# Reading the Tail of Gar1: An Antibody Interface, Mutation by Mutation

The target chain shown here ends in a phenylalanine, an exposed aromatic residue that follows a short helix rich in charged side chains. An antibody that binds this end of the protein has to accommodate grease and charge side by side. The target is Gar1 from the TACK group of archaea, a protein component of the H/ACA particles that modify RNA. Every structure and every effect on binding described below is computed; none has been measured.

Target sequence: MRKIGRIEKVTRSRNFLVKAEGVIFSDPKDAPILSEDLRMLGIVRDVIGPVDSPYLLVKILVPLDKASEFVGKDVYMPSSKKEWRTLSEKIKREF

Starting antibody, heavy and light variable domains: VH: QVQLVESGPEMRKPGESLKISCKTSGYSLNDHAVAWVRQLPGKGLQWMGIIDVGDSYIRYHPSVQGHVTMSTDSSLTTAYLQWSSLKASDTGIYYCARVGSGPPFNFALDSWGQGTLVTVSS VL: DIQLTQSPDSLAVSLGERATINCKSSQSLFFPLLKVQRLAWYQHKSGQPPKLLFFWAYTQDSGVSDRFSGSGSGTDFTLTIDNLQAEDVALYYCQHYSRKLSNFGQGTKLEIK

The predicted pose of the binder on its target:
């Protein structure tokens, strides 16, 4: 897990718009987006914006009436596809 | 376009065997486990167990352990529920359901078959 | 073994009013790895298969009306239906789910008053 950026706003389509501040591995669609304390916040739906200043469009998985409380917070995701695969397998086994 | 289509209604006598099917489409049984849920007459929903072919995992609810068998076909498109010896108390509606998986890792029963009525009487 | 108790067993509510259904678990449903709750809500209308409403107690499944909301954590959970409509007449179930064992609550019958 590594810091990937910060939540900039909540969109009308019920997504977080995350300003990317780190390197995003290729094809991050469906990767988890977590808080600093590793709480599930959302899932990457798309990468948008300029190549040198990308944003993550993140489906919100927290209660919608509390979503605005996360604006301005740092967010985290798997550092690699291998780490994501490892995390996904662990989640499945332990759930 | 996820769809689970169960086999039709069954009538049996106590002591007879039965195998009902749940044909899946729009996804792979490697990617989602199947749960079986029954509703006995006058009762609520009862979880019977889960079969996950992706990691060779099967669990039965203790109330049906040893009484039923869950399986899938070799093409991984059909899940089965099977009794070697039915009881009259097995009369009810049997649902198959898709277990949510990653992402978003919900593991709830997010798609359901239409149900199979099983009637066991002398 | 985790048992779920719903209350009330049945409930009659006037059209346009709020319905509240509670679910209590004998053990915490918290999943530490993702910090989510292992609880789902289902609607079961006569002549139809059950329909998923919420997972993780409060995350709405797609296609579910915004009149529905889920809340709670640990052992105490609530399903709320605002502005009740005739189409909401159904049985409602909470479910604890894990890969080892799952149980449903006994169900709550919702009727129009």
């Amino acid at each position: 897990m590594r810091k990937i950026g910060r939540i900039e706003k909540v969109t009308r389509s019920r997504n977080f718009l995350v300003k990317a501040e780190g390197v995003i591995f290729s094809d991050p669609k469906d990767a988890p987006i977590l808080s600093e304390d590793l709480r599930m916040l959302g899932i990457v739906r798309d990468v948008i914006g300029p190549v040198d200043s990308p944003y993550l469009l993140v489906k919100i998985l927290v209660p919608l009436d509390k979503a605005s409380e996360f604006v301005g917070k740092d967010v985290y995701m798997p550092s690699s596809k291998k780490e994501w695969r490892t995390l996904s397998e662990k989640i499945k086994r332990e759930f | 376009q996820v769809q689970l289509v169960e086999s039709g209604p069954e009538m049996r006598k106590p002591g007879e065997s039965l195998k009902i099917s749940c044909k899946t489409s729009g996804y792979s049984l490697n990617d989602h486990a199947v749960a079986w849920v029954r509703q006995l007459p006058g009762k609520g929903l009862q979880w019977m167990g889960i079969i996950d072919v992706g990691d060779s995992y099967i669990r039965y609810h203790p109330s049906v352990q040893g009484h039923v068998t869950m399986s899938t076909d070799s093409s991984l498109t059909t899940a089965y529920l099977q009794w070697s010896s039915l009881k009259a108390s097995d009369t009810g509606i049997y649902y198959c359901a898709r277990v949510g998986s990653g992402p978003p890792f919900n593991f709830a029963l997010d798609s359901w078959g239409q149900g199979t009525l099983v009637t066991v009487s002398s | 073994d985790i048992q779920l108790t719903q209350s009330p067993d049945s409930l009659a509510v006037s059209l346009g009013e709020r319905a509240t259904i509670n679910c209590k678990s004998s053990q915490s449903l918290f999943f530490p790895l993702l910090k989510v709750q292992r609880l789902a809500w289902y609607q079961h209308k006569s002549g139809q298969p059950p329909k998923l409403l919420f997972f993780w107690a409060y995350t709405q499944d797609s296609g579910v009306s915004d009149r529905f909301s889920g809340s709670g954590s640990g052992t105490d959970f609530t399903l709320t239906i605002d502005n009740l409509q005739a189409e909401d007449v159904a049985l409602y179930y909470c479910q604890h789910y894990s890969r080892k064992l799952s149980n449903f609550g006994q169900g709550t019958k919702l009727e129009i008053k």

Residues are numbered sequentially along each chain, not by an antibody scheme. The terminal residue is target Phe95. In the starting model it meets heavy Phe107 and light Phe31, Arg38 and Tyr97. Beside it runs the helix carrying target Lys90, Ile91, Lys92 and Glu94. Further off lie a loop, Asp37 to Met40, and a second loop, Leu61 to Pro63. Heavy Asp52 forms a salt bridge with target Lys92, and light Asp66 forms one with target Arg14.

Each design below mutates the baseline, the best design so far, which changes only when a new design is predicted to be better.

## Light Lys35Thr

Light Lys35, in CDR-L1, becomes threonine, and the design ranks worse in the prediction. The lysine lies along target Asp37, Leu38 and Arg39, whereas the threonine reaches only Arg39. The backbone hydrogen bond between neighboring light Leu34 and target Met40 also disappears. A likely reason is the loss of a long, positively charged side chain near an aspartate. The baseline stays as it was.

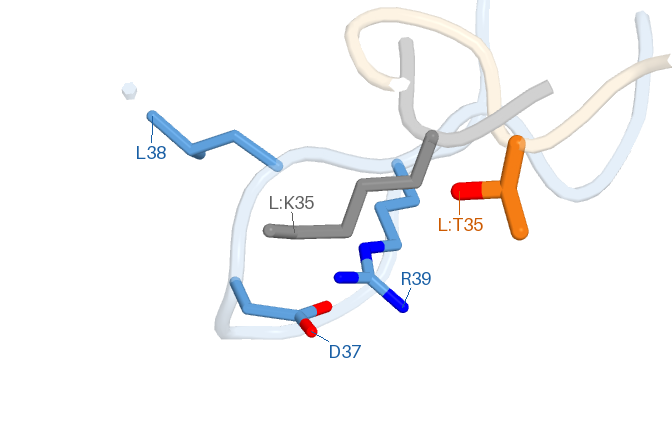
Light Lys35Thr, with the old side chain in gray, the new one in orange and target Asp37, Leu38 and Arg39 in blue. In every panel, a dashed line is a polar contact in that particular model; the text follows the consensus of the predictions, so the two can differ.

## Light Leu34Glu

Light Leu34, also in CDR-L1, becomes glutamate and is expected to hurt binding badly. The leucine sits against target Ile91 and shares a backbone-to-backbone hydrogen bond with target Met40. The glutamate still touches Ile91, but that hydrogen bond is gone, and light Phe31 and Arg99 lose contacts nearby. Putting a negative charge among hydrophobic side chains probably carries a cost. The leucine remains in the baseline.

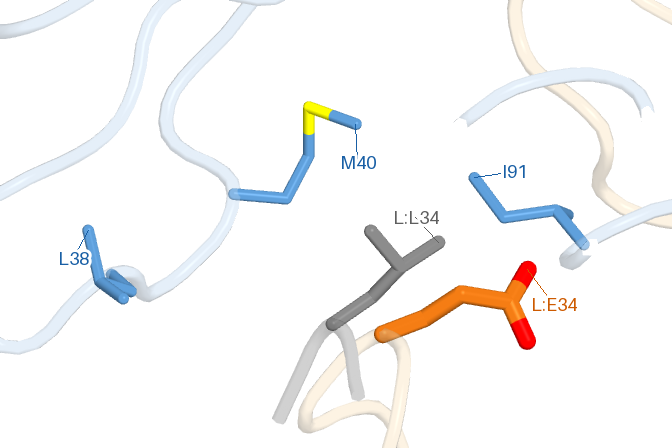
Light Leu34Glu beside target Leu38, Met40 and Ile91.

## Light Arg38Leu/Tyr97Phe

This design changes two light-chain residues that both lie against target Phe95: Arg38 in CDR-L1 and Tyr97 in CDR-L3. In silico it performs about as well as the baseline, which is kept. Both replacements make only marginal contact with Phe95, and heavy Phe107 loses its contact with target Lys92. The contacts alone would suggest a penalty, so they do not explain the even result.

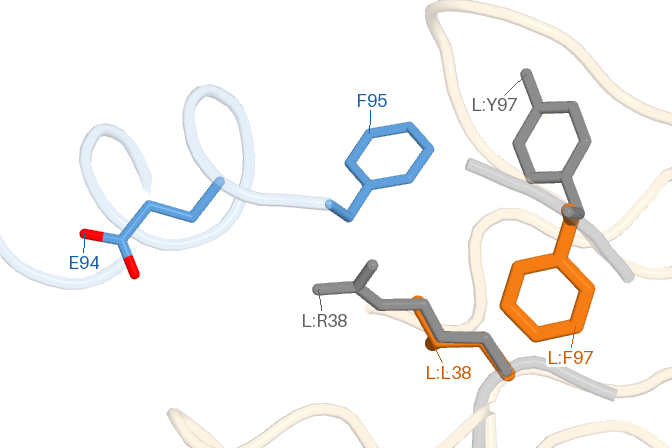
Light Arg38Leu and Tyr97Phe near target Glu94 and Phe95.

## Light Val36Pro

Light Val36, in CDR-L1, becomes proline, with essentially no predicted change. The valine has only a slight contact with target Met40, and the proline an equally slight one with target Phe95. Around it, light Leu34 gains target Leu34, while heavy Pro103 loses target Ile43 and light Trp56 loses target Leu61. The side chain contributes little in either form, which fits the neutral outcome. The valine stays.

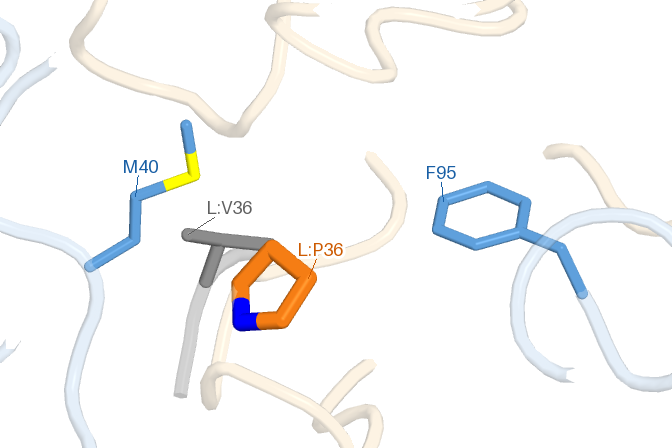
Light Val36Pro, with target Met40 and Phe95 drawn.

## Heavy Asn106Gln/Phe107Thr

Two neighbors in CDR-H3 change together, and the design comes out behind in the prediction. Residue 106 touches target Phe95 only lightly as either asparagine or glutamine. At 107, the phenylalanine covers target Ile91, Lys92 and Phe95, while the threonine keeps only Phe95. Losing a large aromatic surface may explain the drop, though the pair cannot be separated. Neither mutation is carried forward.

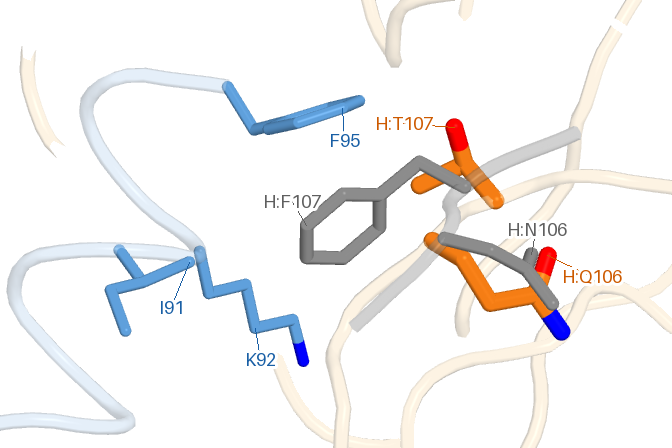
Heavy Asn106Gln and Phe107Thr beside target Ile91, Lys92 and Phe95.

## Heavy Phe107Asn/Light Leu33Gly

Here heavy Phe107 becomes asparagine while light Leu33, in CDR-L1, becomes glycine. The design underperforms the baseline in silico. The asparagine retains target Phe95 but gives up Ile91 and Lys92. The leucine's contacts with target Lys90 and Ile91 vanish, leaving the glycine just brushing target Leu38. Both changes strip hydrophobic surface from the same helix, a plausible reason for the loss, but their shares are unknown. The baseline is unchanged.

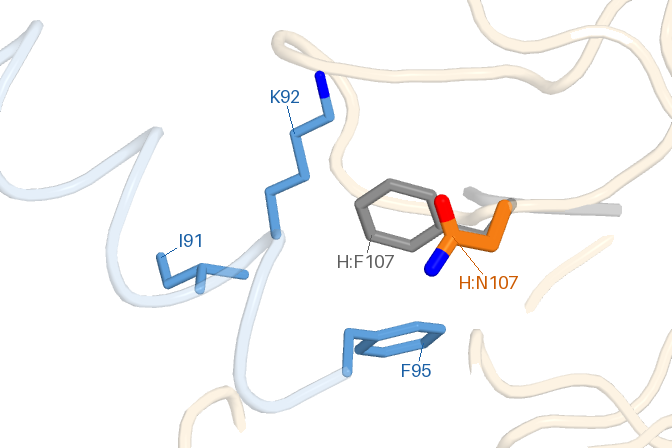
Heavy Phe107Asn next to target Ile91, Lys92 and Phe95.

## Heavy Asn106Asp

Heavy Asn106, in CDR-H3, becomes aspartate on its own, and the predicted loss is large. The asparagine makes only a slight contact with target Phe95, and the aspartate makes no lasting contact with the target at all. Heavy Pro103, in the same loop, also loses target Ile43. The mutation adds a negative charge to a residue of similar size, but these small contact changes do not account for so large an effect. The asparagine is retained.

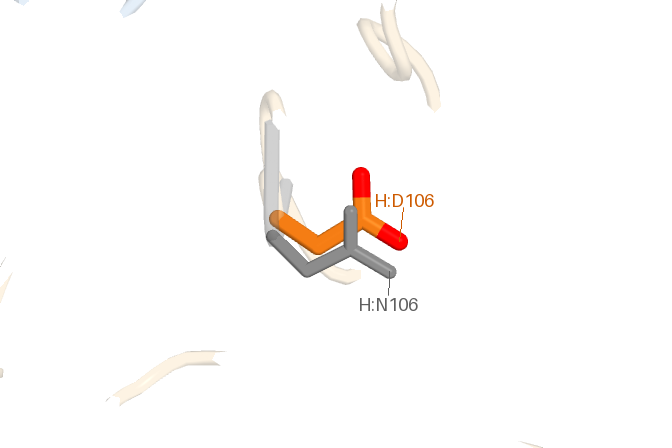
Heavy Asn106Asp in CDR-H3, where no target residue is close enough to be drawn.

## Light Phe31Ile

Light Phe31, in CDR-L1, becomes isoleucine, and the design ranks worse in silico. Both side chains lie against target Glu94 and Phe95. The isoleucine model even gains contacts: light Leu33 with Glu94, light Leu34 with Phe95, and a salt bridge from light Lys35 to target Asp37. What is missing is the aromatic ring, whose loss may outweigh those gains. The phenylalanine stays.

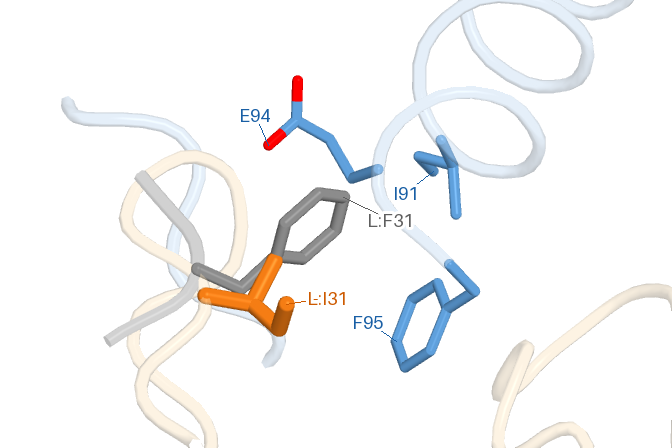
Light Phe31Ile against target Ile91, Glu94 and Phe95.

## Heavy Pro104Thr/Light Leu33Ile

Heavy Pro104, in CDR-H3, becomes threonine, and light Leu33 becomes isoleucine. The predicted result is level with the baseline, which is kept. The proline rests on target Ile43 and Leu61, while the threonine has only weak contact with Met40 and Ile43. The isoleucine holds target Lys90 and Ile91 and adds Glu94. A loss on one side and a gain on the other could cancel, although the pair does not prove it.

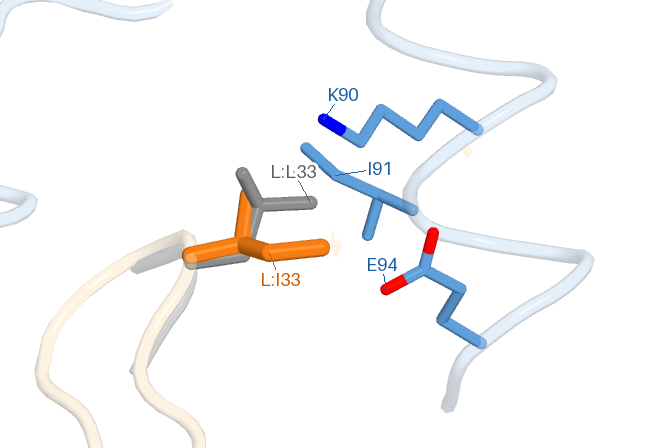
Light Leu33Ile with target Lys90, Ile91 and Glu94.

## Light Phe31Val

Valine now replaces light Phe31, and binding is again expected to weaken. Like the phenylalanine, the valine touches target Glu94 and Phe95, and light Leu33 gains Glu94. The list of contacts is therefore no shorter, but the side chain is smaller and no longer aromatic, which is the likeliest source of the loss. The baseline keeps its phenylalanine.

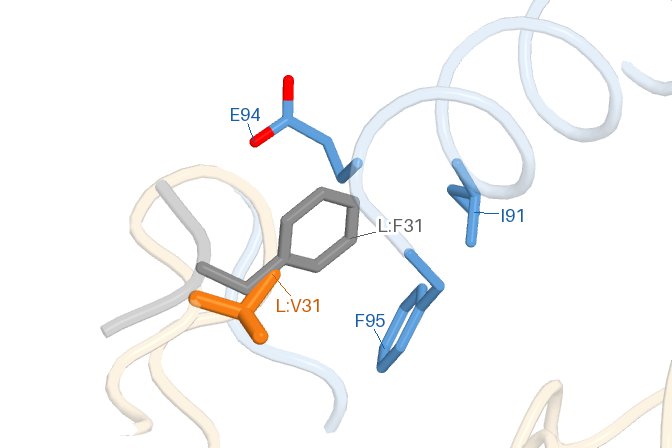
Light Phe31Val with target Ile91, Glu94 and Phe95.

## Light Phe31Ser/Lys35Gly

Two CDR-L1 residues are cut down together, and the design falls far behind in the prediction. The serine exchanges the phenylalanine's contacts with target Glu94 and Phe95 for a hydrogen bond to Glu94. The glycine keeps only a backbone hydrogen bond to target Arg39, where the lysine covered Asp37, Leu38 and Arg39. One polar bond probably cannot replace that much lost surface. Neither change is adopted.

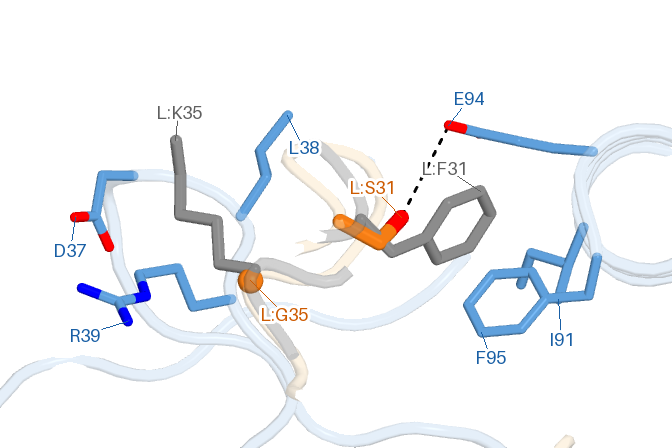
Light Phe31Ser and Lys35Gly, with target Asp37, Leu38, Arg39, Ile91, Glu94 and Phe95.

## Heavy Pro103Lys/Light Tyr97Leu

Heavy Pro103, in CDR-H3, becomes lysine, and light Tyr97, in CDR-L3, becomes leucine. This design comes out ahead in the prediction and becomes the baseline with both mutations. The proline sits on target Asp30 and Ile43; the lysine keeps only Asp30. The leucine still covers target Phe95, and light Ser98 gains a hydrogen bond to that residue's backbone. Placing a positive charge beside an aspartate may help, but the two mutations are not tested apart.

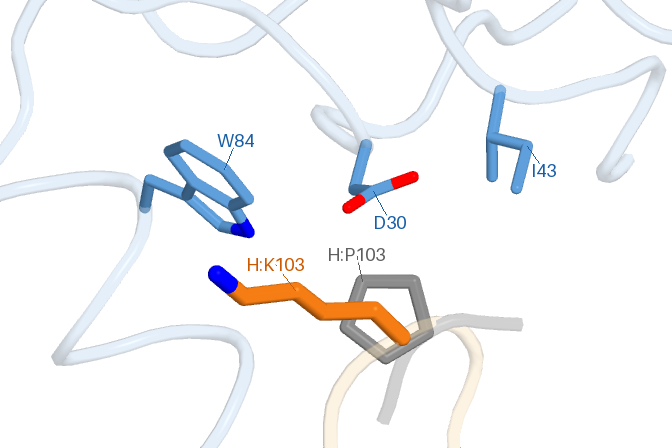
Heavy Pro103Lys near target Asp30, Ile43 and Trp84.

## Heavy Phe107Leu/Light Tyr58Ser

On the new baseline, heavy Phe107 becomes leucine and light Tyr58, in CDR-L2, becomes serine. The design is predicted to bind less well. The leucine keeps target Phe95 but loses Lys92. The tyrosine's contacts with target Val62 and Pro63 shrink to a slight touch on Pro63. Heavy Phe105 and light Leu97 each lose a contact too. Both mutations remove aromatic surface, a probable but shared cause, and both are dropped.

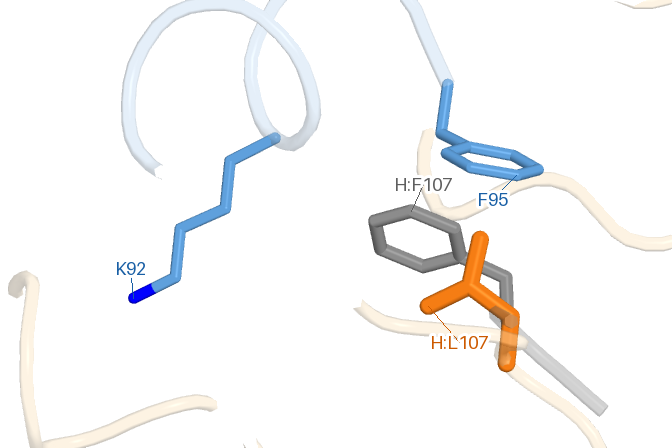
Heavy Phe107Leu beside target Lys92 and Phe95.

## Light Thr59Val

Light Thr59, in CDR-L2, becomes valine, and the design outperforms the baseline in silico. The threonine rests on target Leu61 and makes a hydrogen bond to its backbone. The valine gives up that bond and keeps the contact with Leu61. With a leucine as its partner, a wholly nonpolar side chain of similar size seems the better match. Thr59Val joins Pro103Lys and Tyr97Leu in the baseline.

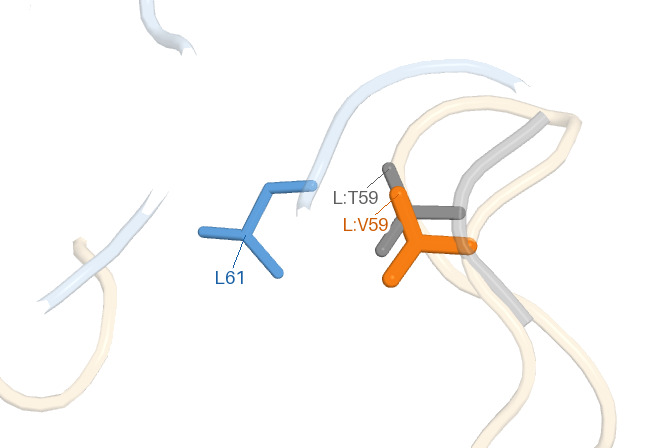
Light Thr59Val facing target Leu61.

## Light Lys35Met/Tyr58Ile

Light Lys35 becomes methionine and light Tyr58 becomes isoleucine, and the predicted loss is large. The lysine lies on target Asp37 and Arg39 and has a backbone hydrogen bond to Arg39; the methionine retains only contact with Arg39. The isoleucine keeps target Pro63 but loses Val62. Methionine is long but uncharged, so the missing positive charge near Asp37 may matter, alongside the missing tyrosine ring. The baseline stands.

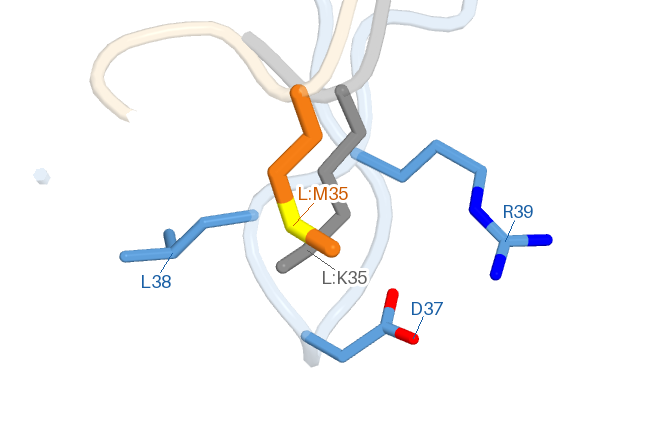
Light Lys35Met with target Asp37, Leu38 and Arg39.

## Light Phe31Ala

Alanine replaces light Phe31, and the design ranks far worse in the prediction. The small side chain still meets target Glu94 but no longer reaches Phe95. The disturbance spreads: the salt bridge between heavy Asp52 and target Lys92 is lost, as are the backbone hydrogen bonds of light Leu34 to Met40 and light Lys35 to Arg39. Removing nearly all of a large aromatic side chain is the simplest explanation. The phenylalanine is kept.

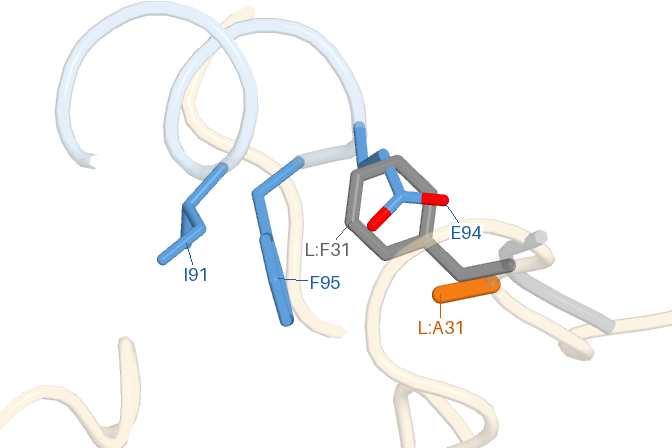
Light Phe31Ala with target Ile91, Glu94 and Phe95.

## Heavy Phe107Ile/Light Arg99Ala

Heavy Phe107 becomes isoleucine and light Arg99, in CDR-L3, becomes alanine, with a large predicted loss. The isoleucine keeps target Phe95 but not Lys92. The arginine lies against Lys92, despite their like charges, and shares a backbone-to-backbone hydrogen bond with Phe95; the alanine has only a faint contact with Phe95. Shrinking two large side chains at once probably uncovers too much of the tail. Neither mutation is kept.

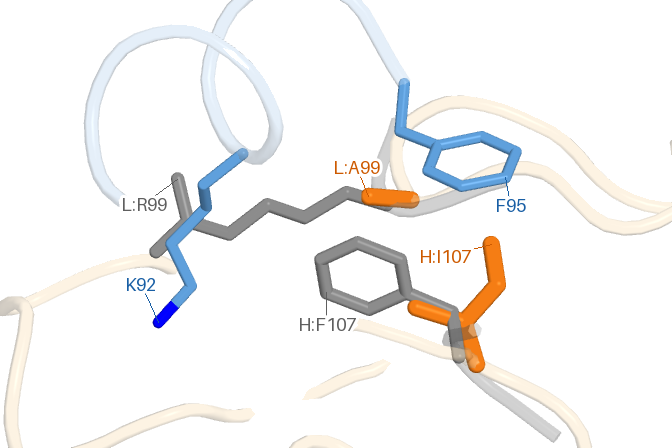
Heavy Phe107Ile and light Arg99Ala around target Lys92 and Phe95.

## Light Pro32Lys/Leu34Ile

Two CDR-L1 residues change: Pro32 to lysine and Leu34 to isoleucine. The design ranks better in silico, and both mutations enter the baseline. Residue 32 has no lasting target contact before or after. The isoleucine keeps target Ile91 and the backbone hydrogen bond with Met40, and adds contacts with the side chains of target Leu34 and Met40. That extra hydrophobic contact may explain the gain, though the lysine's part is unresolved.

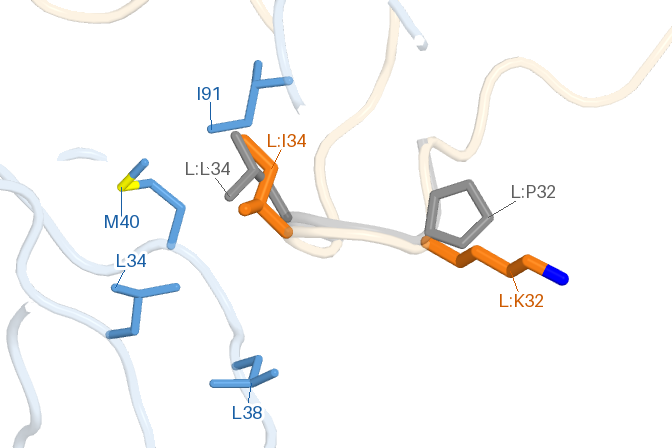
Light Pro32Lys and Leu34Ile with target Leu34, Leu38, Met40 and Ile91.

## The final design

The last baseline is the best design overall, and it is predicted to be far better than the start. It carries heavy Pro103Lys and light Pro32Lys, Leu34Ile, Thr59Val and Tyr97Leu.

Final antibody, heavy and light variable domains: VH: QVQLVESGPEMRKPGESLKISCKTSGYSLNDHAVAWVRQLPGKGLQWMGIIDVGDSYIRYHPSVQGHVTMSTDSSLTTAYLQWSSLKASDTGIYYCARVGSGKPFNFALDSWGQGTLVTVSS VL: DIQLTQSPDSLAVSLGERATINCKSSQSLFFKLIKVQRLAWYQHKSGQPPKLLFFWAYVQDSGVSDRFSGSGSGTDFTLTIDNLQAEDVALYYCQHLSRKLSNFGQGTKLEIK

In its model, heavy Lys103 forms a salt bridge with target Asp30, and heavy Asp52 and Asp55 both pair with target Lys92.

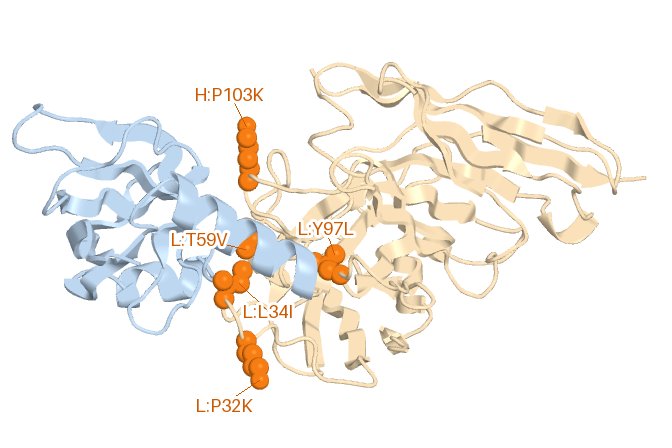
The whole final complex, with the target in pale blue, the antibody in pale orange and the side chains that differ from the start as orange spheres.

## What this target wants from a binder

The predictions favor an aromatic grip on the tail. Light Phe31 is the clearest case: isoleucine, valine and alanine each rank worse alone, alanine most severely. Heavy Phe107 points the same way, but each of its replacements was paired with another mutation. Light Tyr58 also appears worth keeping, with the same reservation.

The loop from Asp37 to Met40 and the neighboring helix ask for two things from CDR-L1. Position 35 favors lysine, since threonine alone ranks worse and glycine and methionine fare badly in pairs. Position 34 favors a hydrophobic side chain: glutamate is strongly disfavored, while isoleucine appears in an improved pair. At light 59, facing target Leu61, valine is preferred to threonine.

Charge is best placed opposite its complement. Heavy Asp52 suits target Lys92, and a lysine at heavy 103 suits target Asp30, though its benefit is not separated from that of light Tyr97Leu. The predictions advise against aspartate at heavy 106, even though the contacts do not show why. Light Val36 looks more tolerant, as proline there changes little.